# A minibinder against a Rickettsia PD-(D/E)XK nuclease superfamily protein

The target is a PD-(D/E)XK nuclease superfamily protein from an unclassified Rickettsia, possibly one domain of it.

Target sequence: MLGLINTLASDYIIDSERETGSGRADIMLIPRAGKQDNAIIIEYKICKSPEELESVAREGLEQIAKKRYEAKIKEYSHVQKIIKISMAFCGKEVALEYQL

Starting binder: DEAERQARLRALRAALSSRDFRGYIIEATAGEDGNRFTIRMHPDENDEYRRRRRRRRSDEEEELLFMMAAYLLLLRVIKALLAQ

Structure prediction before any mutation:
Amino acid sequence: MLGLINTLASDYIIDSERETGSGRADIMLIPRAGKQDNAIIIEYKICKSPEELESVAREGLEQIAKKRYEAKIKEYSHVQKIIKISMAFCGKEVALEYQL
Amino acid sequence: DEAERQARLRALRAALSSRDFRGYIIEATAGEDGNRFTIRMHPDENDEYRRRRRRRRSDEEEELLFMMAAYLLLLRVIKALLAQ
């Protein structure tokens, strides 16, 4: 995941955090001034079974809404909107949720 | 409004129509309020092309191909959202 996100580094500042032992990671993409107005927050997690994919993805989206990412993003006055994306993986299956 | 929701769903489905996802089934749905969207991707077990290639791959190659497809899914979603 992080390696692919590096292809965006020309347009974004990348800030990531990982929770040891949980299989969960947070990635915050802050647009460089003059390029984009939208910040992007991605949270992803590995889950135990395919039946949990949609519920885990939904839970991750709710966690993004609760966390204080907005405080960090407010330091960048050019950011107008925050796109929030949650992904859940199980084996060779993935569920992705986002909210506008 | 409902027309905007359907237009966004159509644009999303169009952005996910790509040969790069061959061998996978991608399903996109909108939530009840129209502001939440869910995309699910899983292997198409009935795809003859994928079955032939799968027979010749190691488990590590299969994981890499899936991760590449998942990364492309994420990038396509981001691109679609930035275009709105």

All structures and binding effects described here are computed predictions, and none has been measured.

## The binder's third helix and second strand

Taken as a set, p.Phe66Leu/p.Leu72Phe/p.Leu73Val appears to disfavor binding in the prediction, so the starting design remains the incumbent. In the binder's third helix, Phe66 lies against target Phe89, Lys92, Glu93 and Val94, and the smaller leucine loses Phe89. Positions 72 and 73 give up only glancing contacts. The missing aromatic packing is a plausible cause, though it is not isolated.

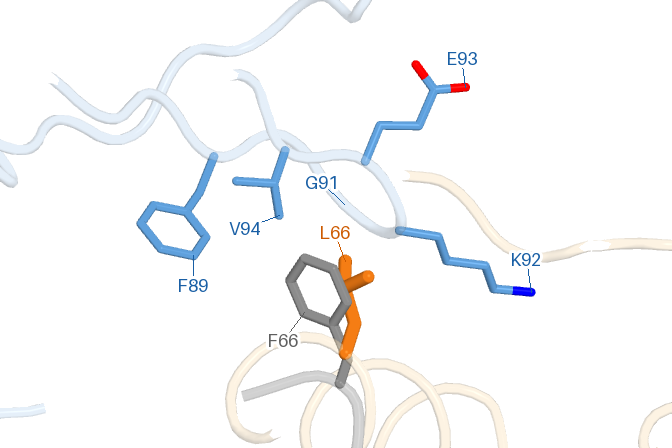
The p.Phe66Leu site near target Phe89, Lys92, Glu93 and Val94, with the old side chain gray, the new one orange and target residues blue. In every panel, a dashed line is a polar contact in that particular model; the description keeps to bonds found in a majority of the models.

Set against the incumbent, p.Phe37Gln/p.Leu72Arg/p.Leu82Lys is indistinguishable in predicted binding and is not kept. In the binder's second strand, Gln37 retains the backbone hydrogen bond to target Tyr98 and adds another bond to it, but loses target Leu100. Lys82 trades packing on target Asn38 for contact with Gln36 and a hydrogen bond to Tyr12, while Arg72 makes no lasting contact. Gains and losses may cancel.

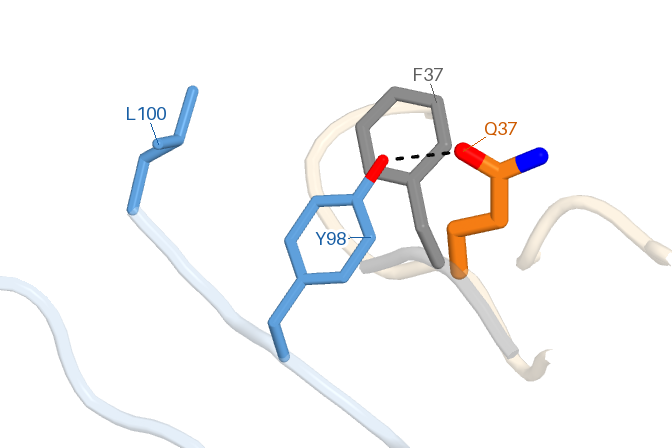
The p.Phe37Gln edit beside target Tyr98 and Leu100.

The predicted effect of p.Arg36Val/p.Met67Leu/p.Leu73Asp on affinity is severely detrimental. Originally, binder Arg36 rests on target Leu61, Met67 on target Phe89, and Leu73 grazes target Val94 and Leu96. The candidate cannot be placed reliably, so its contacts are unknown. A carboxylate beside those last two hydrophobic residues could be costly, but any of the edits may contribute.

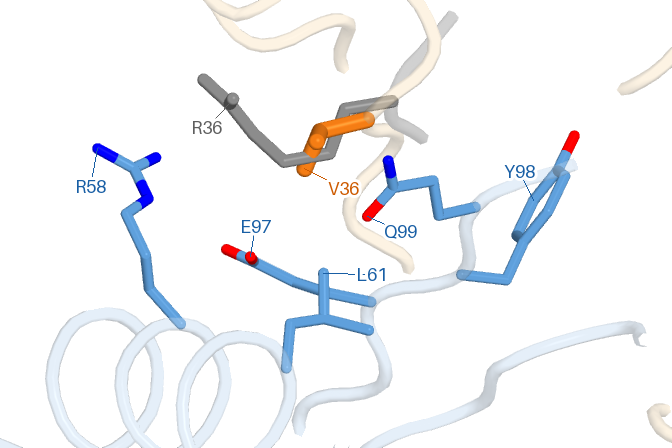
The p.Arg36Val site with target Arg58, Leu61 and Glu97.

For p.Leu72Met, computed binding is on par with the incumbent's, which stays. Binder Leu72 only brushes target Leu4, and methionine finds no consistent partner, suggesting that this position contributes little.

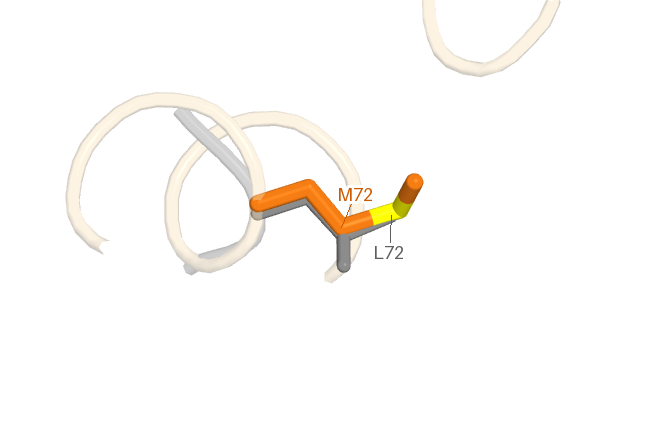
The p.Leu72Met edit, with no target residue near enough to draw.

## Around target Tyr98 and Leu100

Together, the edits p.Phe37Tyr/p.Arg54Lys/p.Ile78Leu appear neutral for predicted binding and are dropped. Binder Tyr37 reproduces the phenylalanine's contacts with target Tyr98 and Leu100. Leu78 adds target Ile85 to the existing contact with Ile40, while Lys54, in the second helix, brings a like charge near target Lys92 where arginine had no steady partner.

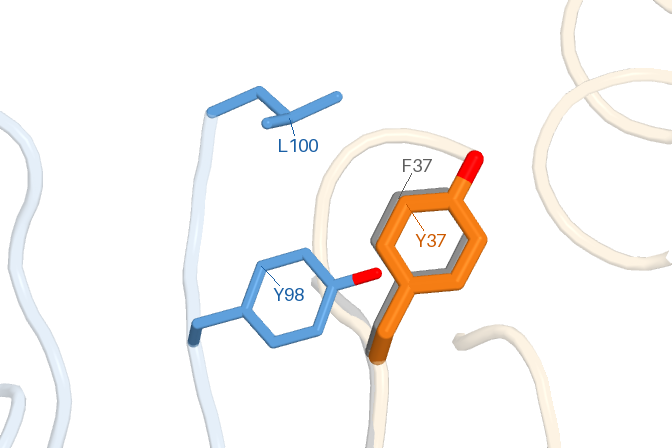
The p.Phe37Tyr edit beside target Tyr98 and Leu100.

Compared with the incumbent, p.Phe37Tyr/p.Glu63Gln/p.Leu82Val shows superior predicted binding, and all three edits are carried forward. Binder Tyr37 again changes no contacts, and Val82 loosens the packing on target Asn38. Glu63 had no regular partner, whereas Gln63 hydrogen-bonds to the backbone of target Gly91. An amide can donate to a carbonyl as a carboxylate cannot, which makes this an attractive but unisolated explanation. Binder Tyr71 also gains hydrogen bonds to target Thr7 and the Leu4 backbone, and Leu75 reaches target Leu8, though these appeared in the second candidate without net benefit.

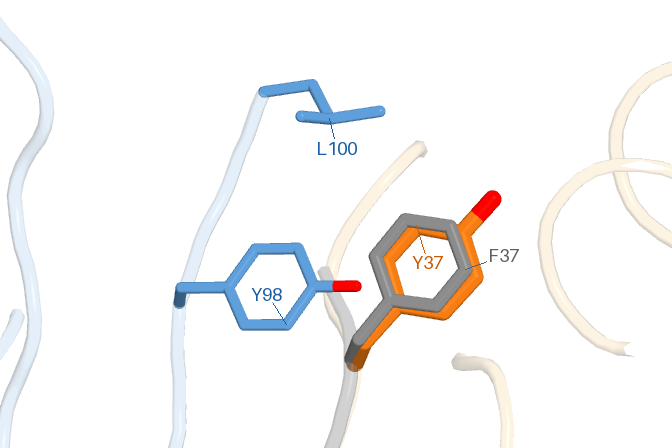
Target Tyr98 and Leu100 around the p.Phe37Tyr edit.

On affinity, p.Tyr37Phe/p.Arg55Ala/p.Leu81Pro is expected to be strongly detrimental. Binder Leu81 packs on target Ile83 and Tyr98, and proline loses both. Phe37 lacks the Leu100 contact and the backbone bond to Tyr98, while position 55 is out of contact either way. Since phenylalanine made those contacts in the starting design, I suspect that proline distorts the third helix and shifts the pose.

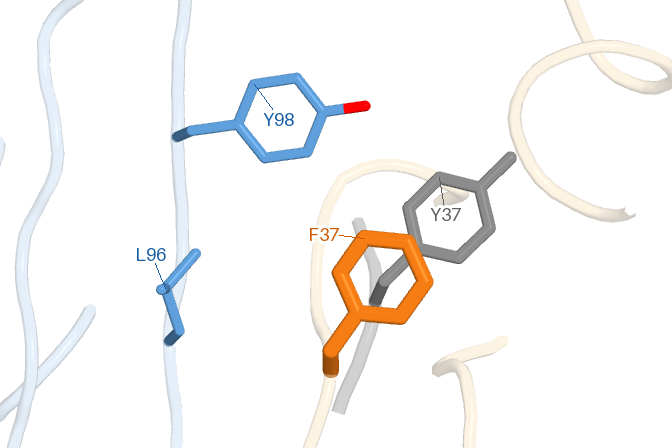
The p.Tyr37Phe edit near target Leu96 and Tyr98, with the old binder overlaid on the new pose.

With p.Leu12Lys/p.Leu75Pro/p.Gln84Tyr, modelled binding is far weaker than the incumbent's, and no trustworthy complex emerges. Binder Leu12, in the first helix, had covered target Tyr98, Leu75 had packed on target Leu8, and terminal Gln84 had just reached target Leu100. Charging a hydrophobic contact and putting proline inside a helix are both plausible liabilities.

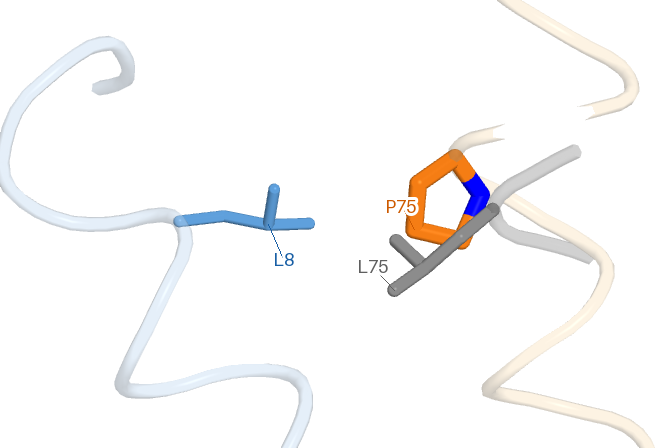
The p.Leu75Pro site with target Leu8.

Taken on its own, p.Val82Pro appears neutral for predicted binding and is not adopted. Valine only skims the target, whereas Pro82 packs on target Leu100 and makes a backbone hydrogen bond to target Asn38. Binder Tyr71 loses its bond to target Thr7. Proline is probably tolerated because so little helix follows it.

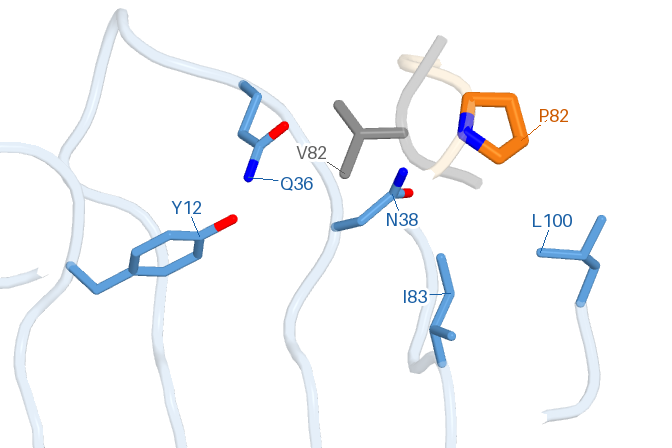
The p.Val82Pro edit among target Tyr12, Gln36, Asn38, Ile83 and Leu100.

## The paired strands and the adjoining hydrophobic face

Against the incumbent, p.Ile39Pro/p.Arg52Lys/p.Leu73Trp is far inferior in predicted binding. Like isoleucine, binder Pro39 packs on target Leu96 and keeps a backbone bond to it, but the backbone bonds from binder Asn35 to target Leu100 and Tyr37 to target Tyr98 disappear. Trp73 adds target Val94 to its Leu96 contact, and position 52 stays clear. Proline, lacking an amide hydrogen, may unzip the strand pairing, although tryptophan's bulk could also displace it.

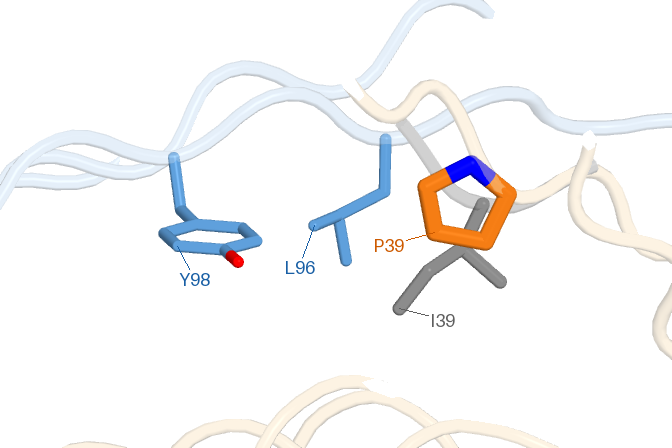
The p.Ile39Pro edit beside target Leu96 and Tyr98.

The expected effect of p.Ala70Gln on affinity is detrimental. Binder Ala70 sits against target Phe89, and glutamine keeps that contact while reaching target Val94. However, binder Phe66 and Met67 both lose Phe89, and Gln63 loses its bond to target Gly91. The longer side chain seems to crowd its neighbors out of position.

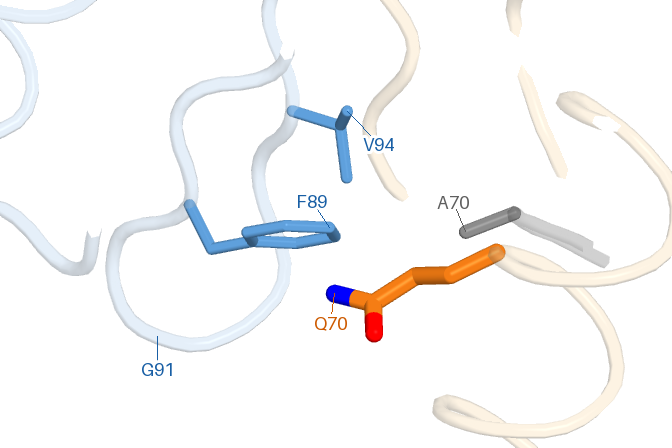
The p.Ala70Gln edit with target Phe89, Gly91 and Val94.

For p.Leu75Phe, predicted binding matches that of the incumbent, which is retained. The ring keeps leucine's contact with target Leu8 and adds Leu4, but binder Tyr71 loses its bond to the Leu4 backbone. There seems to be room for bulk here, without reward.

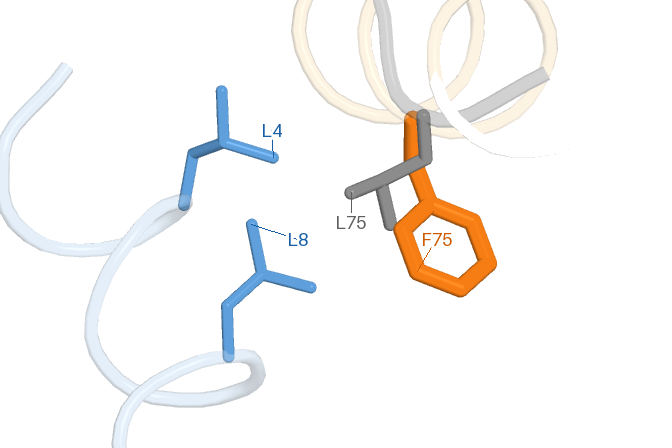
The p.Leu75Phe edit beside target Leu4 and Leu8.

In combination, p.Arg36Lys/p.Tyr37Trp/p.Arg40Gln appears to disfavor binding heavily in the model. Binder Arg40 forms salt bridges with target Glu54 and Glu93 and packs on Leu53 and Ala95, of which glutamine keeps only Ala95. Lys36 loses the arginine's salt bridge to target Glu97, and Trp37 gains a hydrogen bond to target Tyr98 but loses Leu100. Leaving this acidic patch unpaired is the likeliest cost, though the edits are not separated.

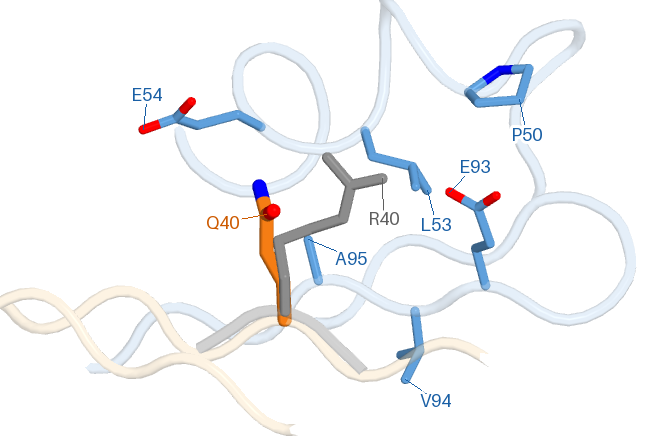
The p.Arg40Gln edit with target Leu53, Glu54, Glu93 and Ala95.

Set beside the incumbent, p.Arg36Gly/p.Glu62Asp/p.Leu74Val has greatly inferior computed binding. Gly36 gives up target Leu61 and Glu97, and its flexibility may loosen the strand, where binder Asn35 loses its backbone bond to target Leu100. Binder Leu74 spans target Ile42, Ile85 and Met87, but the shorter valine reaches only Met87. The salt bridge that Asp62 makes to target Lys92, where glutamate only packed, apparently cannot compensate.

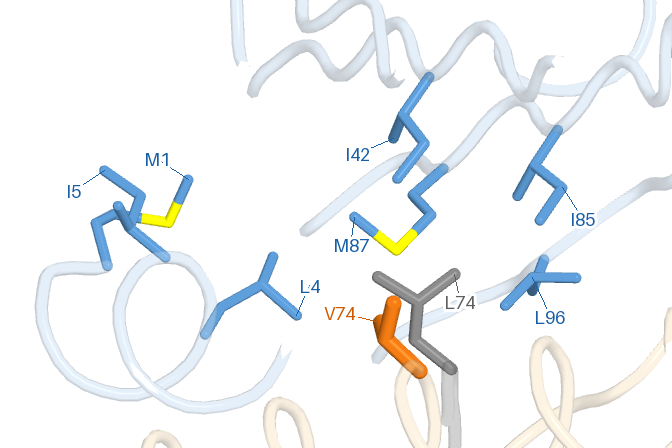
The p.Leu74Val edit with target Ile42, Ile85 and Met87.

## The target's N-terminal helix and the flanking contacts

For p.Leu12Trp/p.Tyr37Asn/p.Tyr71Val, the predicted effect on affinity is detrimental. Binder Trp12 and Asn37 each keep packing on target Tyr98 and add a hydrogen bond to it, but target Leu100 loses binder positions 8, 35 and 37. Val71 abandons all of the tyrosine's contacts with target Leu4 and Thr7. Losses at either site could outweigh the new bonds.

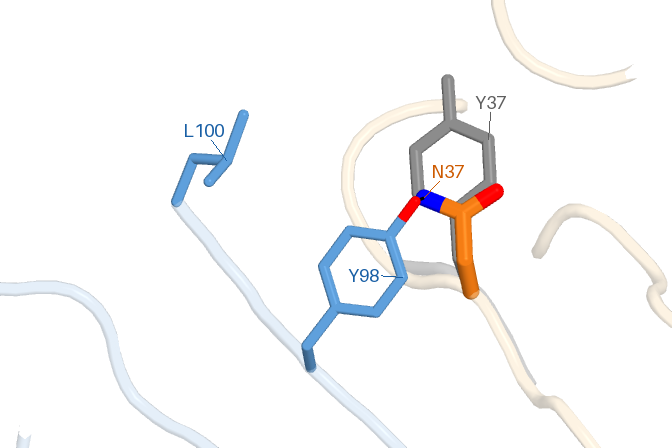
The p.Tyr37Asn edit beside target Tyr98 and Leu100.

With p.Thr38Ile/p.Phe66Leu/p.Tyr71Lys, binding is predicted to be weaker than the incumbent's. Binder Ile38 still packs on target Glu54 and Glu97 but has no hydroxyl to bond with Glu97. Leu66 loses target Phe89 and Glu93, and Lys71 exchanges target Leu4 and Thr7 for Met1. Both aromatics have now been replaced twice in weaker candidates, which is suggestive, although neither was changed alone.

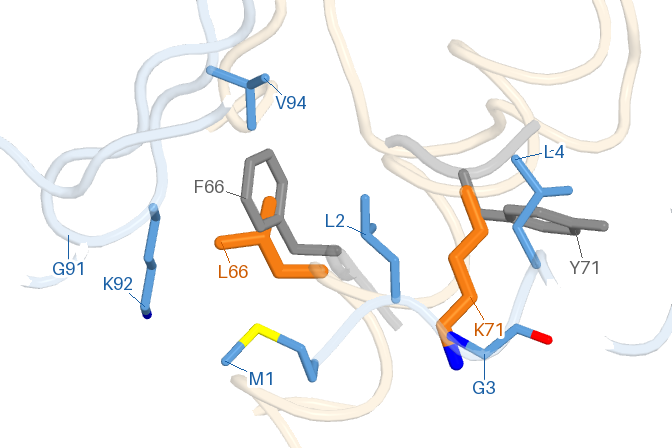
The p.Phe66Leu and p.Tyr71Lys edits with target Met1, Leu4, Lys92 and Val94.

By itself, p.Leu81Val appears to leave predicted binding unchanged and is not kept. Valine preserves the packing on target Ile83 and Tyr98 and adds Leu100, so a smaller aliphatic group seems sufficient. Binder Tyr71 loses both hydrogen bonds, which suggests that its packing may matter more than its hydroxyl.

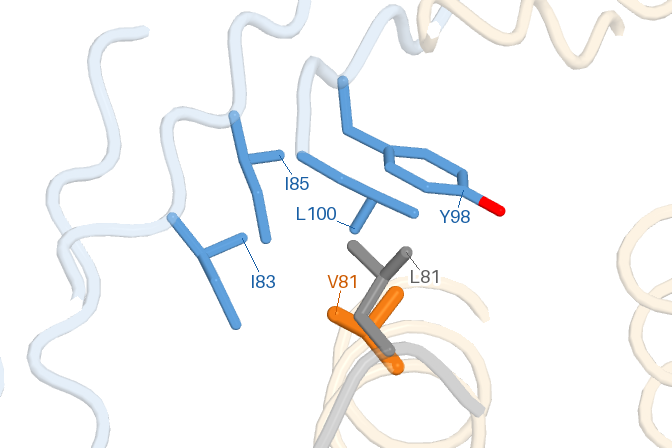
The p.Leu81Val edit among target Ile83, Ile85, Tyr98 and Leu100.

Against the incumbent, p.Met67Asn shows superior predicted binding and is carried forward. Methionine packs on target Phe89, whereas asparagine only grazes target Met1 and Leu4, and binder Gln63 gains packing on target Lys92. The shorter side chain may let the helix settle, but the contacts do not clearly explain the gain.

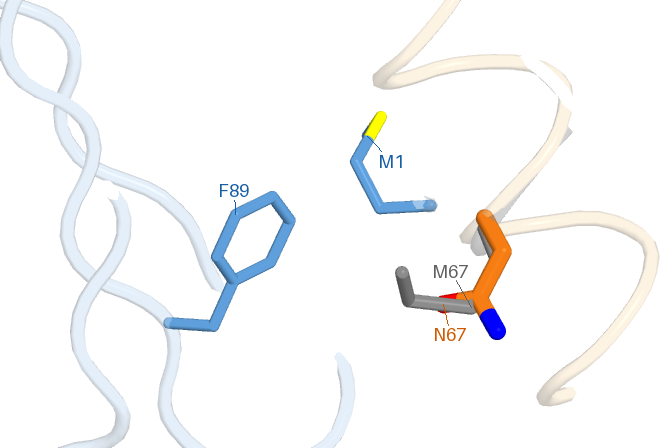
The p.Met67Asn edit near target Met1 and Phe89.

## The interface as a whole

The best design carries p.Phe37Tyr/p.Glu63Gln/p.Met67Asn/p.Leu82Val. It is predicted to bind far better than the starting design, with a confidently modelled interface.

Final binder: DEAERQARLRALRAALSSRDFRGYIIEATAGEDGNRYTIRMHPDENDEYRRRRRRRRSDEEEQLLFNMAAYLLLLRVIKALVAQ

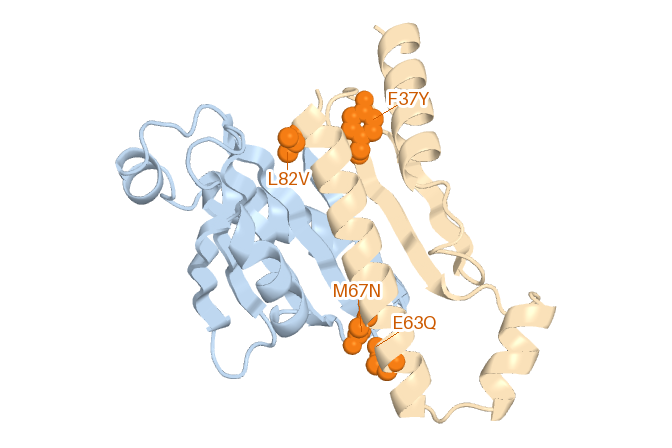
The final complex, with the target pale blue, the binder pale orange and side chains that differ from the start as orange spheres.

The predictions favor an intact strand pairing, with binder positions 35, 37, 39 and 41 bonded to the backbone of target Leu100, Tyr98, Leu96 and Val94. Phenylalanine or tyrosine suits binder position 37, covering target Tyr98 and Leu100. Arginines at binder positions 36 and 40 complement target Glu97, Glu54 and Glu93.

Along the binder's third helix, they favor an aromatic at 66 and a small residue at 70 against target Phe89, tyrosine at 71 against target Leu4, and leucine at 74 across target Ile42, Ile85 and Met87. Hydrophobic side chains suit binder positions 75, 78 and 81, with some latitude in shape. Asparagine is preferred to methionine at 67, glutamine at 63 probably helps, and 72 and 82 are permissive.

The predictions argue against lengthening position 70 to glutamine. On the less certain evidence of combined edits, they also discourage proline within the paired strand or the body of the helix, charges against the hydrophobic face, shortening Leu74, and removing the arginines that meet the target's glutamates.